Scientist: The target is a winged helix-turn-helix transcriptional regulator from Pelagibius, possibly just one domain of it: MIENEIFRALGDPTRRTIFEKLAAGGMNASALRDGMEISQPAMSQHLSVLRNARLVREERQGRFVNYEVDPQGLALIARWLAKYRAYWPARIDALKIMLKDMDQ

The starting minibinder is: SRRERELVQEIIDEIERAQRRYPDNPSLESFMVMMAIMNILERNGLTREDVDVLKRVLRVLFEGSPVRHFLQGFLEEVVREQERRQ

Predicted complex (target, then binder):
């Protein structure tokens, strides 16, 4: 299942950080490494895993390669979540009720 | 317990924060909510009580959804990895 591939790709905290950076805006691998203490080969490996899971995609712009969030992976997760529950507020309210019961 | 209540409150706060961050992109908002939950589930030093509370949270949030099963599987993997390192 493609959802399992997405889940496995995001099981690594470094890959989650990479995805969060790209969600804020597309960038090349050098810019992505800025502020992260990982090597260029390690970054390339992480990007390959995310790309194979369809979470990020490459966009060539002349001689440069930018990475960005891949709408295909996002759409799969969004459809999966929406299929069974449409409203986060009701679920959050239920969680708040659970929390209140725990105050005993 | 206080620790358990703080954990549940943190989950609520992180979910609401993720939803606010990307208001014009519902697909991305949904994805970021999933990631916020995964980050909390991966917290080091989970006690057995923490795991029990987290399973209850996943049931409340995702009752009747295959998302519940996938996130429970992730939680079990985190616990297994934590135990291996001890």
């Amino acid at each position: 299942m493609i959802e399992n591939e997405i889940f496995r790709a995001l099981g690594d905290p470094t890959r989650r950080t990479i995805f969060e950076k790209l969600a804020a805006g597309g960038m090349n691998a050098s810019a992505l490494r800025d502020g992260m203490e990982i090597s260029q080969p390690a970054m390339s490996q992480h990007l390959s895993v995310l790309r194979n899971a369809r979470l990020v995609r490459e966009e060539r712009q002349g001689r440069f390669v930018n990475y960005e969030v891949d709408p295909q992976g996002l759409a799969l997760i969004a459809r999966w979540l929406a299929k069974y529950r449409a409203y986060w507020p009701a679920r959050i309210d239920a969680l708040k009720i659970m929390l209140k019961d725990m105050d005993q | 317990s206080r620790r358990e209540r703080e954990l549940v409150q943190e989950i609520i706060d992180e979910i609401e924060r993720a939803q606010r961050r990307y208001p014009d992109n519902p697909s991305l908002e949904s994805f970021m909510v999933m990631m916020a939950i995964m980050n909390i589930l991966e917290r080091n030093g989970l006690t057995r009580e923490d795991v029990d509370v987290l399973k209850r949270v996943l049931r409340v949030l995702f009752e009747g959804s295959p998302v519940r099963h996938f996130l429970q599987g992730f939680l079990e993997e985190v616990v297994r990895e934590q135990e291996r390192r001890q």

How does it sit?

Colleague: Every structure and outcome here is computed, with nothing measured in an assay. The binder has four helices. Helices 1 and 3 lie against the target's C-terminal stretch, from Trp88 to Asp103. Helix 2 covers a hydrophobic patch around the target's Leu10 and Phe19, and helix 4 meets its Phe7 and Trp80.

Scientist: Does changing the binder's Ile12 to Leu and Met35 to Ile make the association less stable?

Colleague: No, it is predicted to become more stable, so this variant becomes the incumbent, the best so far. Leu12, in helix 1, still touches the target's Leu95 and Lys96. Ile35, in helix 2, keeps methionine's partners, Leu10, Arg16, Phe19 and Glu20, and the binder's Asn39 gains a hydrogen bond to Glu20. A stiffer side chain may suit that patch, but either change could be responsible.

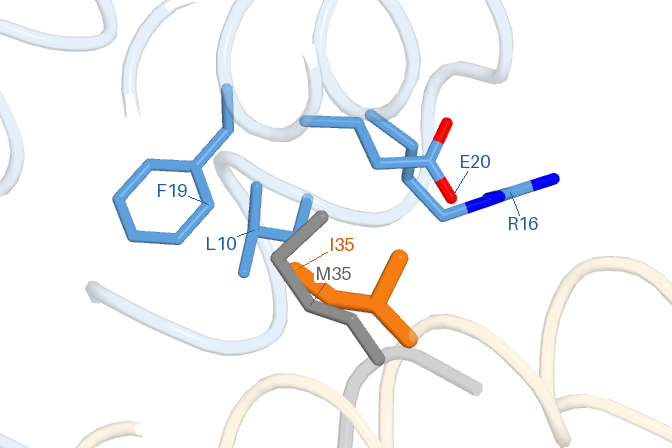
Met35 to Ile beside the target's Leu10, Arg16, Phe19 and Glu20, with the old side chain gray, the new one orange and target residues blue. Throughout, dashed lines are the polar contacts of just the one model drawn; some don't hold up in repeat predictions, and the text doesn't count them.

Scientist: Should Arg5 to Lys, Ser27 to Ala and Leu28 to Met be avoided?

Colleague: Not necessarily; together they are predicted to be neutral, and the incumbent stays. Lys5 preserves the salt bridge to the target's Asp103. In helix 2, Ala27 settles against the target's Ala78, while Met28 trades its Phe19 and Ala23 for Val69.

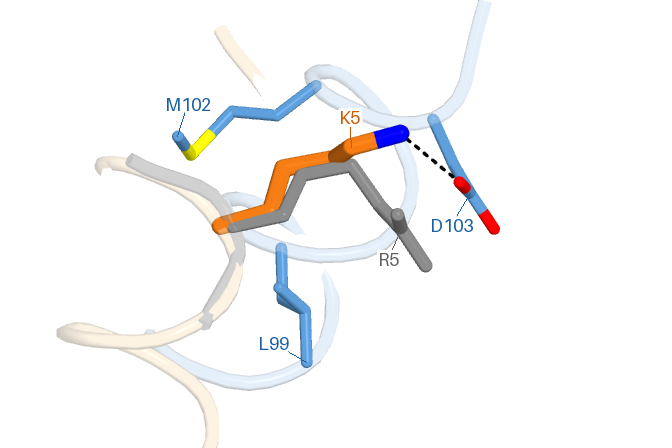
Arg5 to Lys, with the target's Leu99, Met102 and Asp103.

Scientist: Is Phe70 to His a gain-of-affinity change?

Colleague: Yes, predicted affinity improves, and we keep it. In helix 4, phenylalanine touches only the target's Phe7, whereas histidine also reaches Asn4 and Trp80. A ring that can hydrogen-bond plausibly suits this partly polar spot.

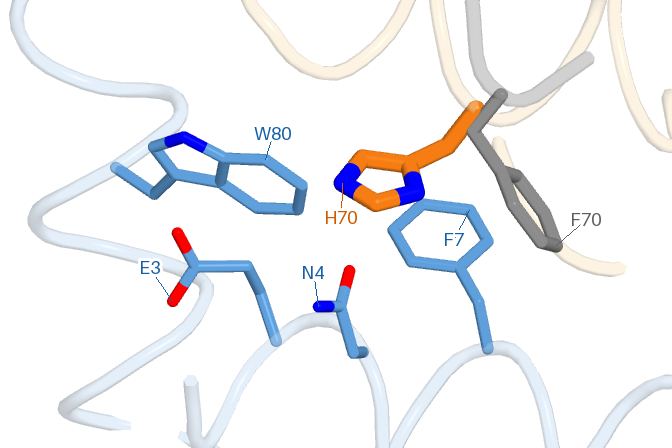
Phe70 to His, with the target's Glu3, Asn4, Phe7 and Trp80.

Scientist: If we change Val60 to Ile, do we lose affinity?

Colleague: No, predicted affinity holds, and the incumbent stands. This helix 3 residue still rests on the target's Ala94 and Leu95, adding Met98 and a backbone hydrogen bond to Arg91. The additions bring no clear benefit.

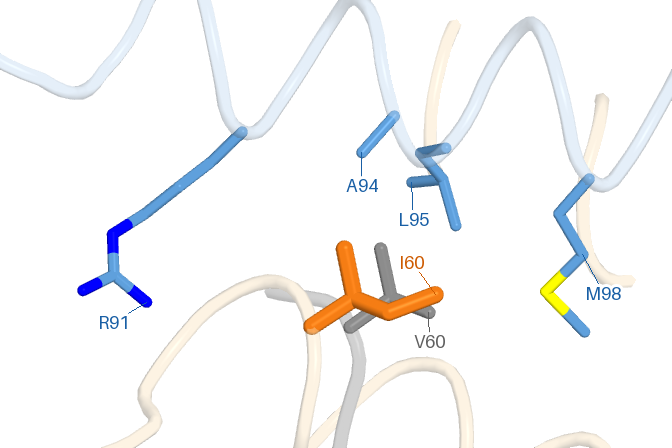
Val60 to Ile, with the target's Arg91, Ala94, Leu95 and Met98.

Scientist: Do Phe62 to Asn, Glu63 to Gln and Leu71 to Lys disrupt the association?

Colleague: Yes, severely in the prediction, which finds no reliable placement for the binder. In the incumbent, Phe62 ends helix 3 against the target's Trp88, loop residue Glu63 bonds through the backbone to Arg91, and Leu71 in helix 4 touches Phe7. Putting polar groups against those aromatic rings is a likely cause.

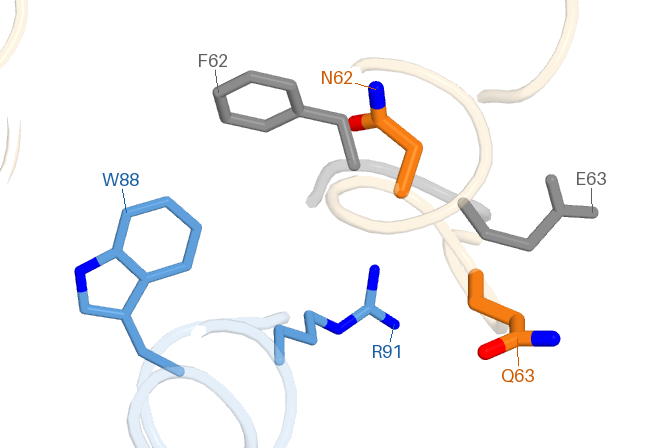
Phe62 to Asn and Glu63 to Gln, laid onto the earlier design's pose, with the target's Trp88 and Arg91.

Scientist: Is a variant with Glu4 to Met, Asn39 to Gln and Arg56 to Leu worth synthesizing for tighter binding?

Colleague: No, it is predicted to bind worse. Met4, in helix 1, leans on the target's Met102, and Leu56, in helix 3, keeps Met98. Gln39 still hydrogen-bonds to Arg16 but loses Glu20, so the longer amide may fit that pair poorly.

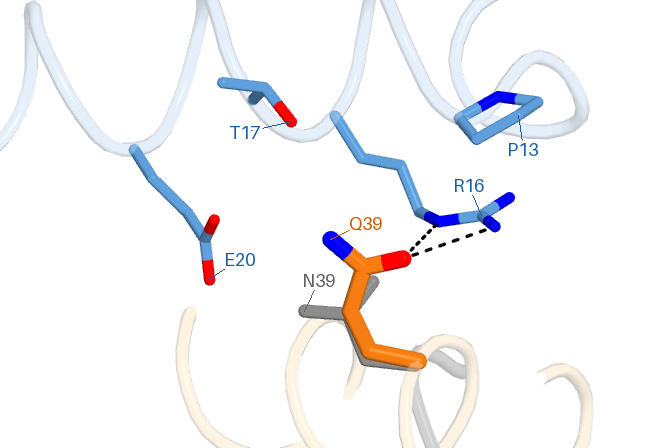
Asn39 to Gln, with the target's Pro13, Arg16, Thr17 and Glu20.

Scientist: Do Gln19 to Arg and Phe62 to Ile make the association less stable?

Colleague: Yes, far less stable by prediction, with no trustworthy pose. Gln19, in helix 1, only grazes the target's Trp88 and Ile92. This variant and the earlier collapse both remove Phe62, suggesting that Trp88 needs an aromatic partner there, though neither isolates that change.

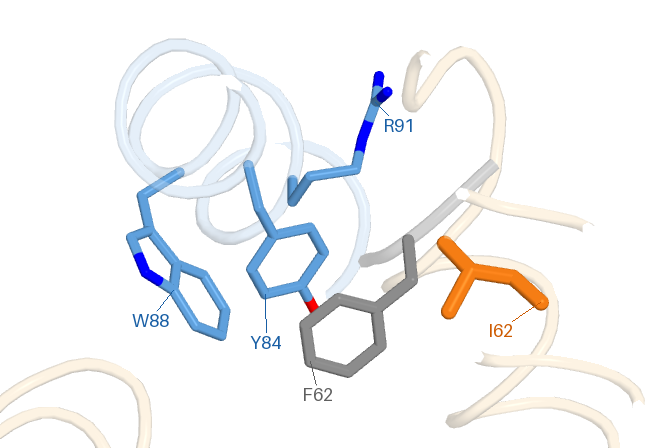
Phe62 to Ile, with the target's Tyr84, Trp88 and Arg91.

Scientist: Should Gln9 to Val, Leu28 to Met and Pro66 to Tyr be avoided?

Colleague: Not necessarily; modelled binding is about level, so the incumbent remains. Val9 keeps the target's Leu99, and Met28 holds only Leu74. Tyr66, opening helix 4, leaves Trp80 and brushes Glu3. The binder's Glu29 gains a hydrogen bond to the target's Trp88, perhaps offsetting the losses.

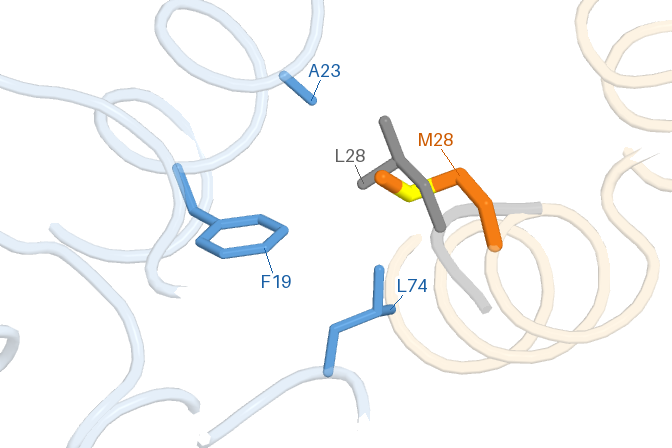
Leu28 to Met, with the target's Phe19, Ala23 and Leu74.

Scientist: Is Arg5 to Lys alone a gain-of-affinity change?

Colleague: No, predicted affinity is essentially unchanged, and arginine stays. Both side chains lie along the target's Leu99 and Met102 and pair with Asp103, so either positive group seems sufficient.

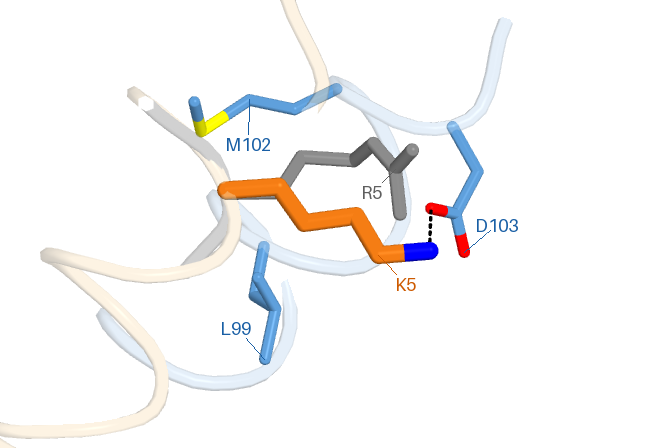
Arg5 to Lys alone, with the target's Leu99, Met102 and Asp103.

Scientist: If we change Val8 to Met and Met38 to Tyr, do we lose affinity?

Colleague: Yes, predicted affinity falls. Met8, in helix 1, swaps the target's Leu95 for Met98. Tyr38, in helix 2, adds Phe7 and Gly11 to Leu10 and Arg16. Elsewhere, the binder's Ser30 loses its hydrogen bond to the target's Arg85. The extra bulk may shift how the helices sit.

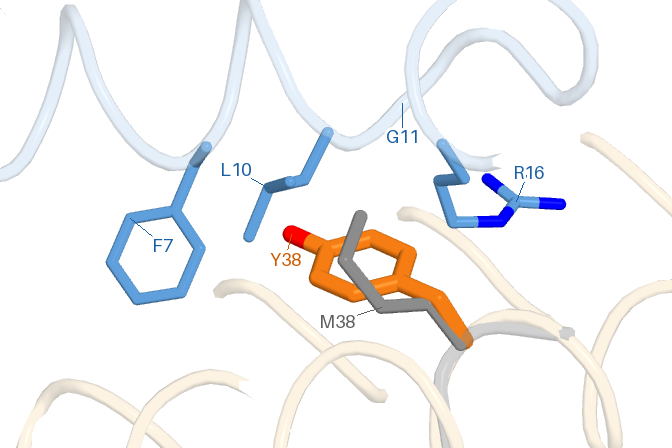
Met38 to Tyr, with the target's Phe7, Leu10, Gly11 and Arg16.

Scientist: Do Pro23 to Gly, Ser30 to Asp and Phe31 to Leu disrupt the association?

Colleague: No, they are predicted to promote it, giving a new incumbent. Loop position 23 has no lasting target contact either way. In helix 2, Asp30 turns the hydrogen bond with the target's Arg85 into a salt bridge. Leu31 keeps Leu10, Phe19 and Ile77 but releases Ile6, Leu55 and Leu74, and the binder's Ser27 now bonds to that Leu74's backbone. Charge pairing or easier seating could explain the gain.

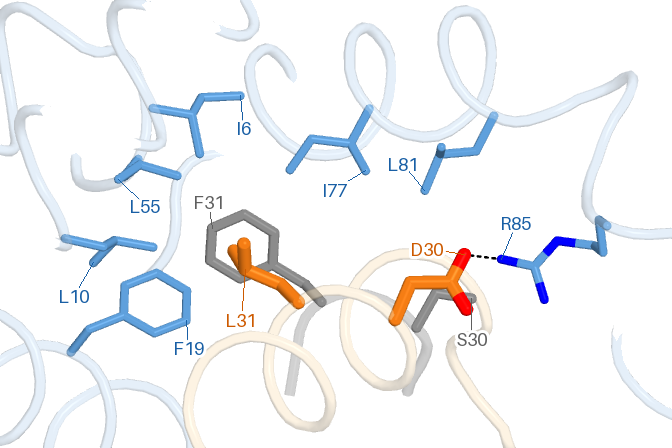
Phe31 to Leu and Ser30 to Asp, with the target's Ile6, Leu10, Phe19, Leu55, Ile77, Leu81 and Arg85.

Scientist: Is a variant with Asn39 to Arg and Val60 to Ile worth synthesizing?

Colleague: No, it is expected to bind worse. Ile60 again reaches the target's Met98. Arg39 forms a salt bridge with Glu20 but loses Arg16, which it may repel. Since Ile60 alone is neutral in an earlier incumbent, Arg39 is the likelier cause.

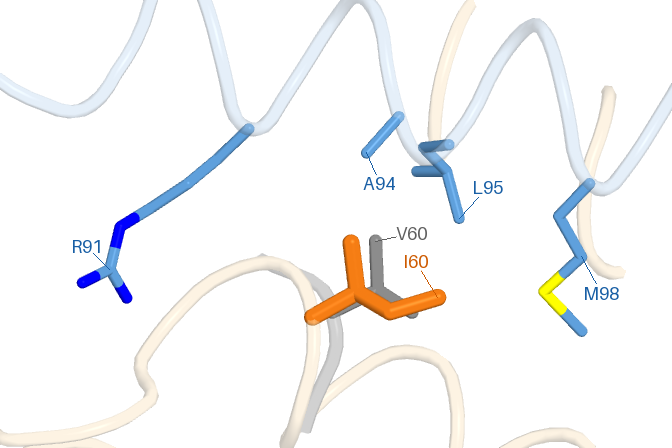
Val60 to Ile, with the target's Arg91, Ala94, Leu95 and Met98.

Scientist: Do Ile15 to Leu, Leu31 to Tyr and Ile35 to Val make the association less stable?

Colleague: Yes, predicted stability drops sharply. Leu15, in helix 1, loses the target's Trp88, and the shorter Val35 loses Phe19. Tyr31 reaches more residues and bonds to the target's Gly73 backbone, but leaves Leu10. Burying its hydroxyl may be costly, as may the thinner packing on the aromatics.

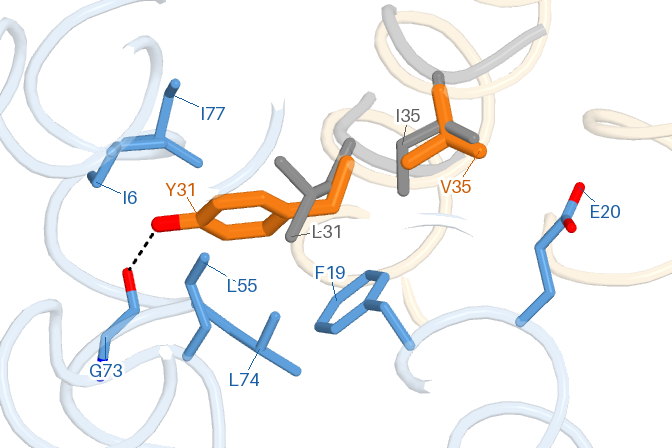
Leu31 to Tyr and Ile35 to Val, with the target's Ile6, Phe19, Glu20, Leu55, Gly73, Leu74 and Ile77.

Scientist: Should Glu63 to Pro be avoided?

Colleague: Yes, predicted binding drops. Proline still touches the target's Arg91, but the backbone hydrogen bond disappears, and neighboring binder residues Leu61 and Ser65 lose the target's Trp88 and Tyr84. Its rigid ring probably distorts the loop.

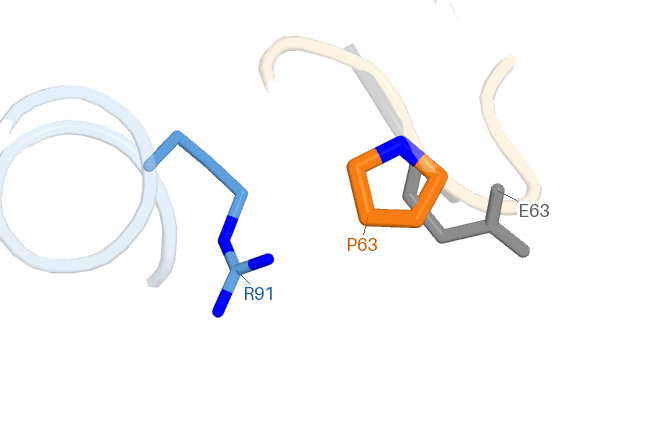
Glu63 to Pro, with the target's Arg91.

Scientist: Is His69 to Ser a gain-of-affinity change?

Colleague: No, computed affinity is about the same, so histidine stays. Neither residue makes persistent target contact from this helix 4 position, although the binder's Gly64 gains a backbone hydrogen bond to the target's Tyr84.

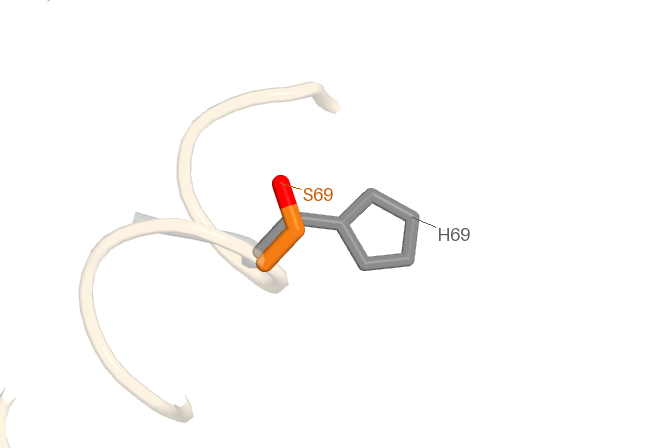
His69 to Ser, with no target residue close enough to draw.

Scientist: If we change Gln19 to Asn and Glu29 to Ile, do we lose affinity?

Colleague: No, predicted affinity is kept, and so is the incumbent. Asn19 meets the target's Ile92, and Ile29, in helix 2, newly touches Trp88. These contacts may be too peripheral to matter.

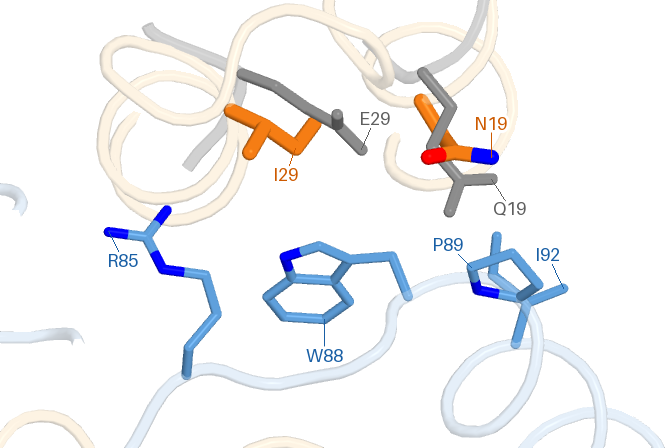
Gln19 to Asn and Glu29 to Ile, with the target's Arg85, Trp88, Pro89 and Ile92.

Scientist: Do Leu31 to Ile, Arg56 to Asn and Phe74 to Leu disrupt the association?

Colleague: Yes, it is predicted to weaken. Ile31 trades the target's Leu10 for Leu74, while Asn56 keeps Met98. The binder's new Leu74, in helix 4, no longer reaches the target's Gly11. Either lost contact could contribute.

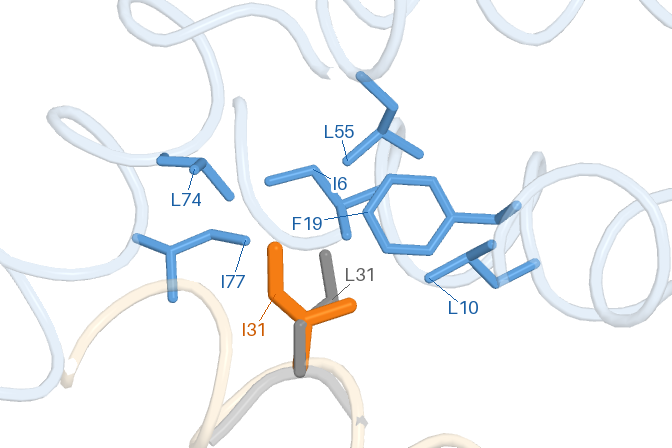
Leu31 to Ile, with the target's Ile6, Leu10, Phe19, Leu55, Leu74 and Ile77.

Scientist: Which design is best overall?

Colleague: The one carrying Ile12 to Leu, Pro23 to Gly, Ser30 to Asp, Phe31 to Leu, Met35 to Ile and Phe70 to His. It is predicted to bind far better than the start, with a confidently modelled interface: SRRERELVQEILDEIERAQRRYGDNPSLEDLMVMIAIMNILERNGLTREDVDVLKRVLRVLFEGSPVRHHLQGFLEEVVREQERRQ

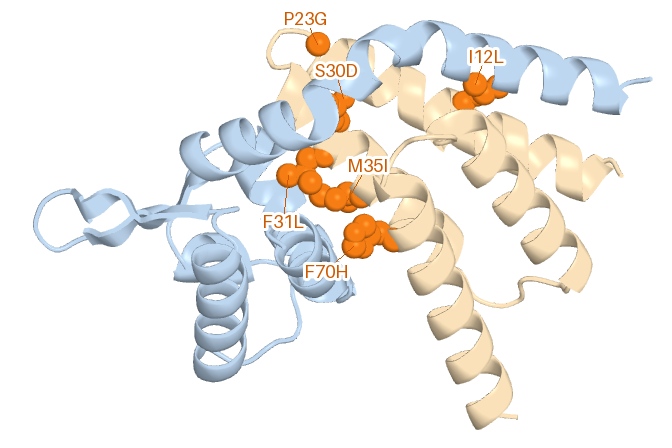
The final complex, with the target pale blue, the binder pale orange and side chains differing from the start as orange spheres.

Scientist: So what does this target want from a binder?

Colleague: The predictions favor aliphatic side chains at binder positions 31 and 35, over the target's Leu10 and Phe19, and at 8, 12 and 15, along its C-terminal helix. They favor Phe62 against the target's Trp88 and His70 near its Asn4 and Phe7. Polar partners complete the fit: Asp30 for the target's Arg85, Asn39 for Arg16 and Glu20, and a positive residue at 5 for Asp103.

They disfavor proline at 63 and, less certainly because the changes come in groups, replacing Phe62, lengthening Asn39, or putting tyrosine at 31 or 38. Extra contacts alone do not reliably improve predicted binding.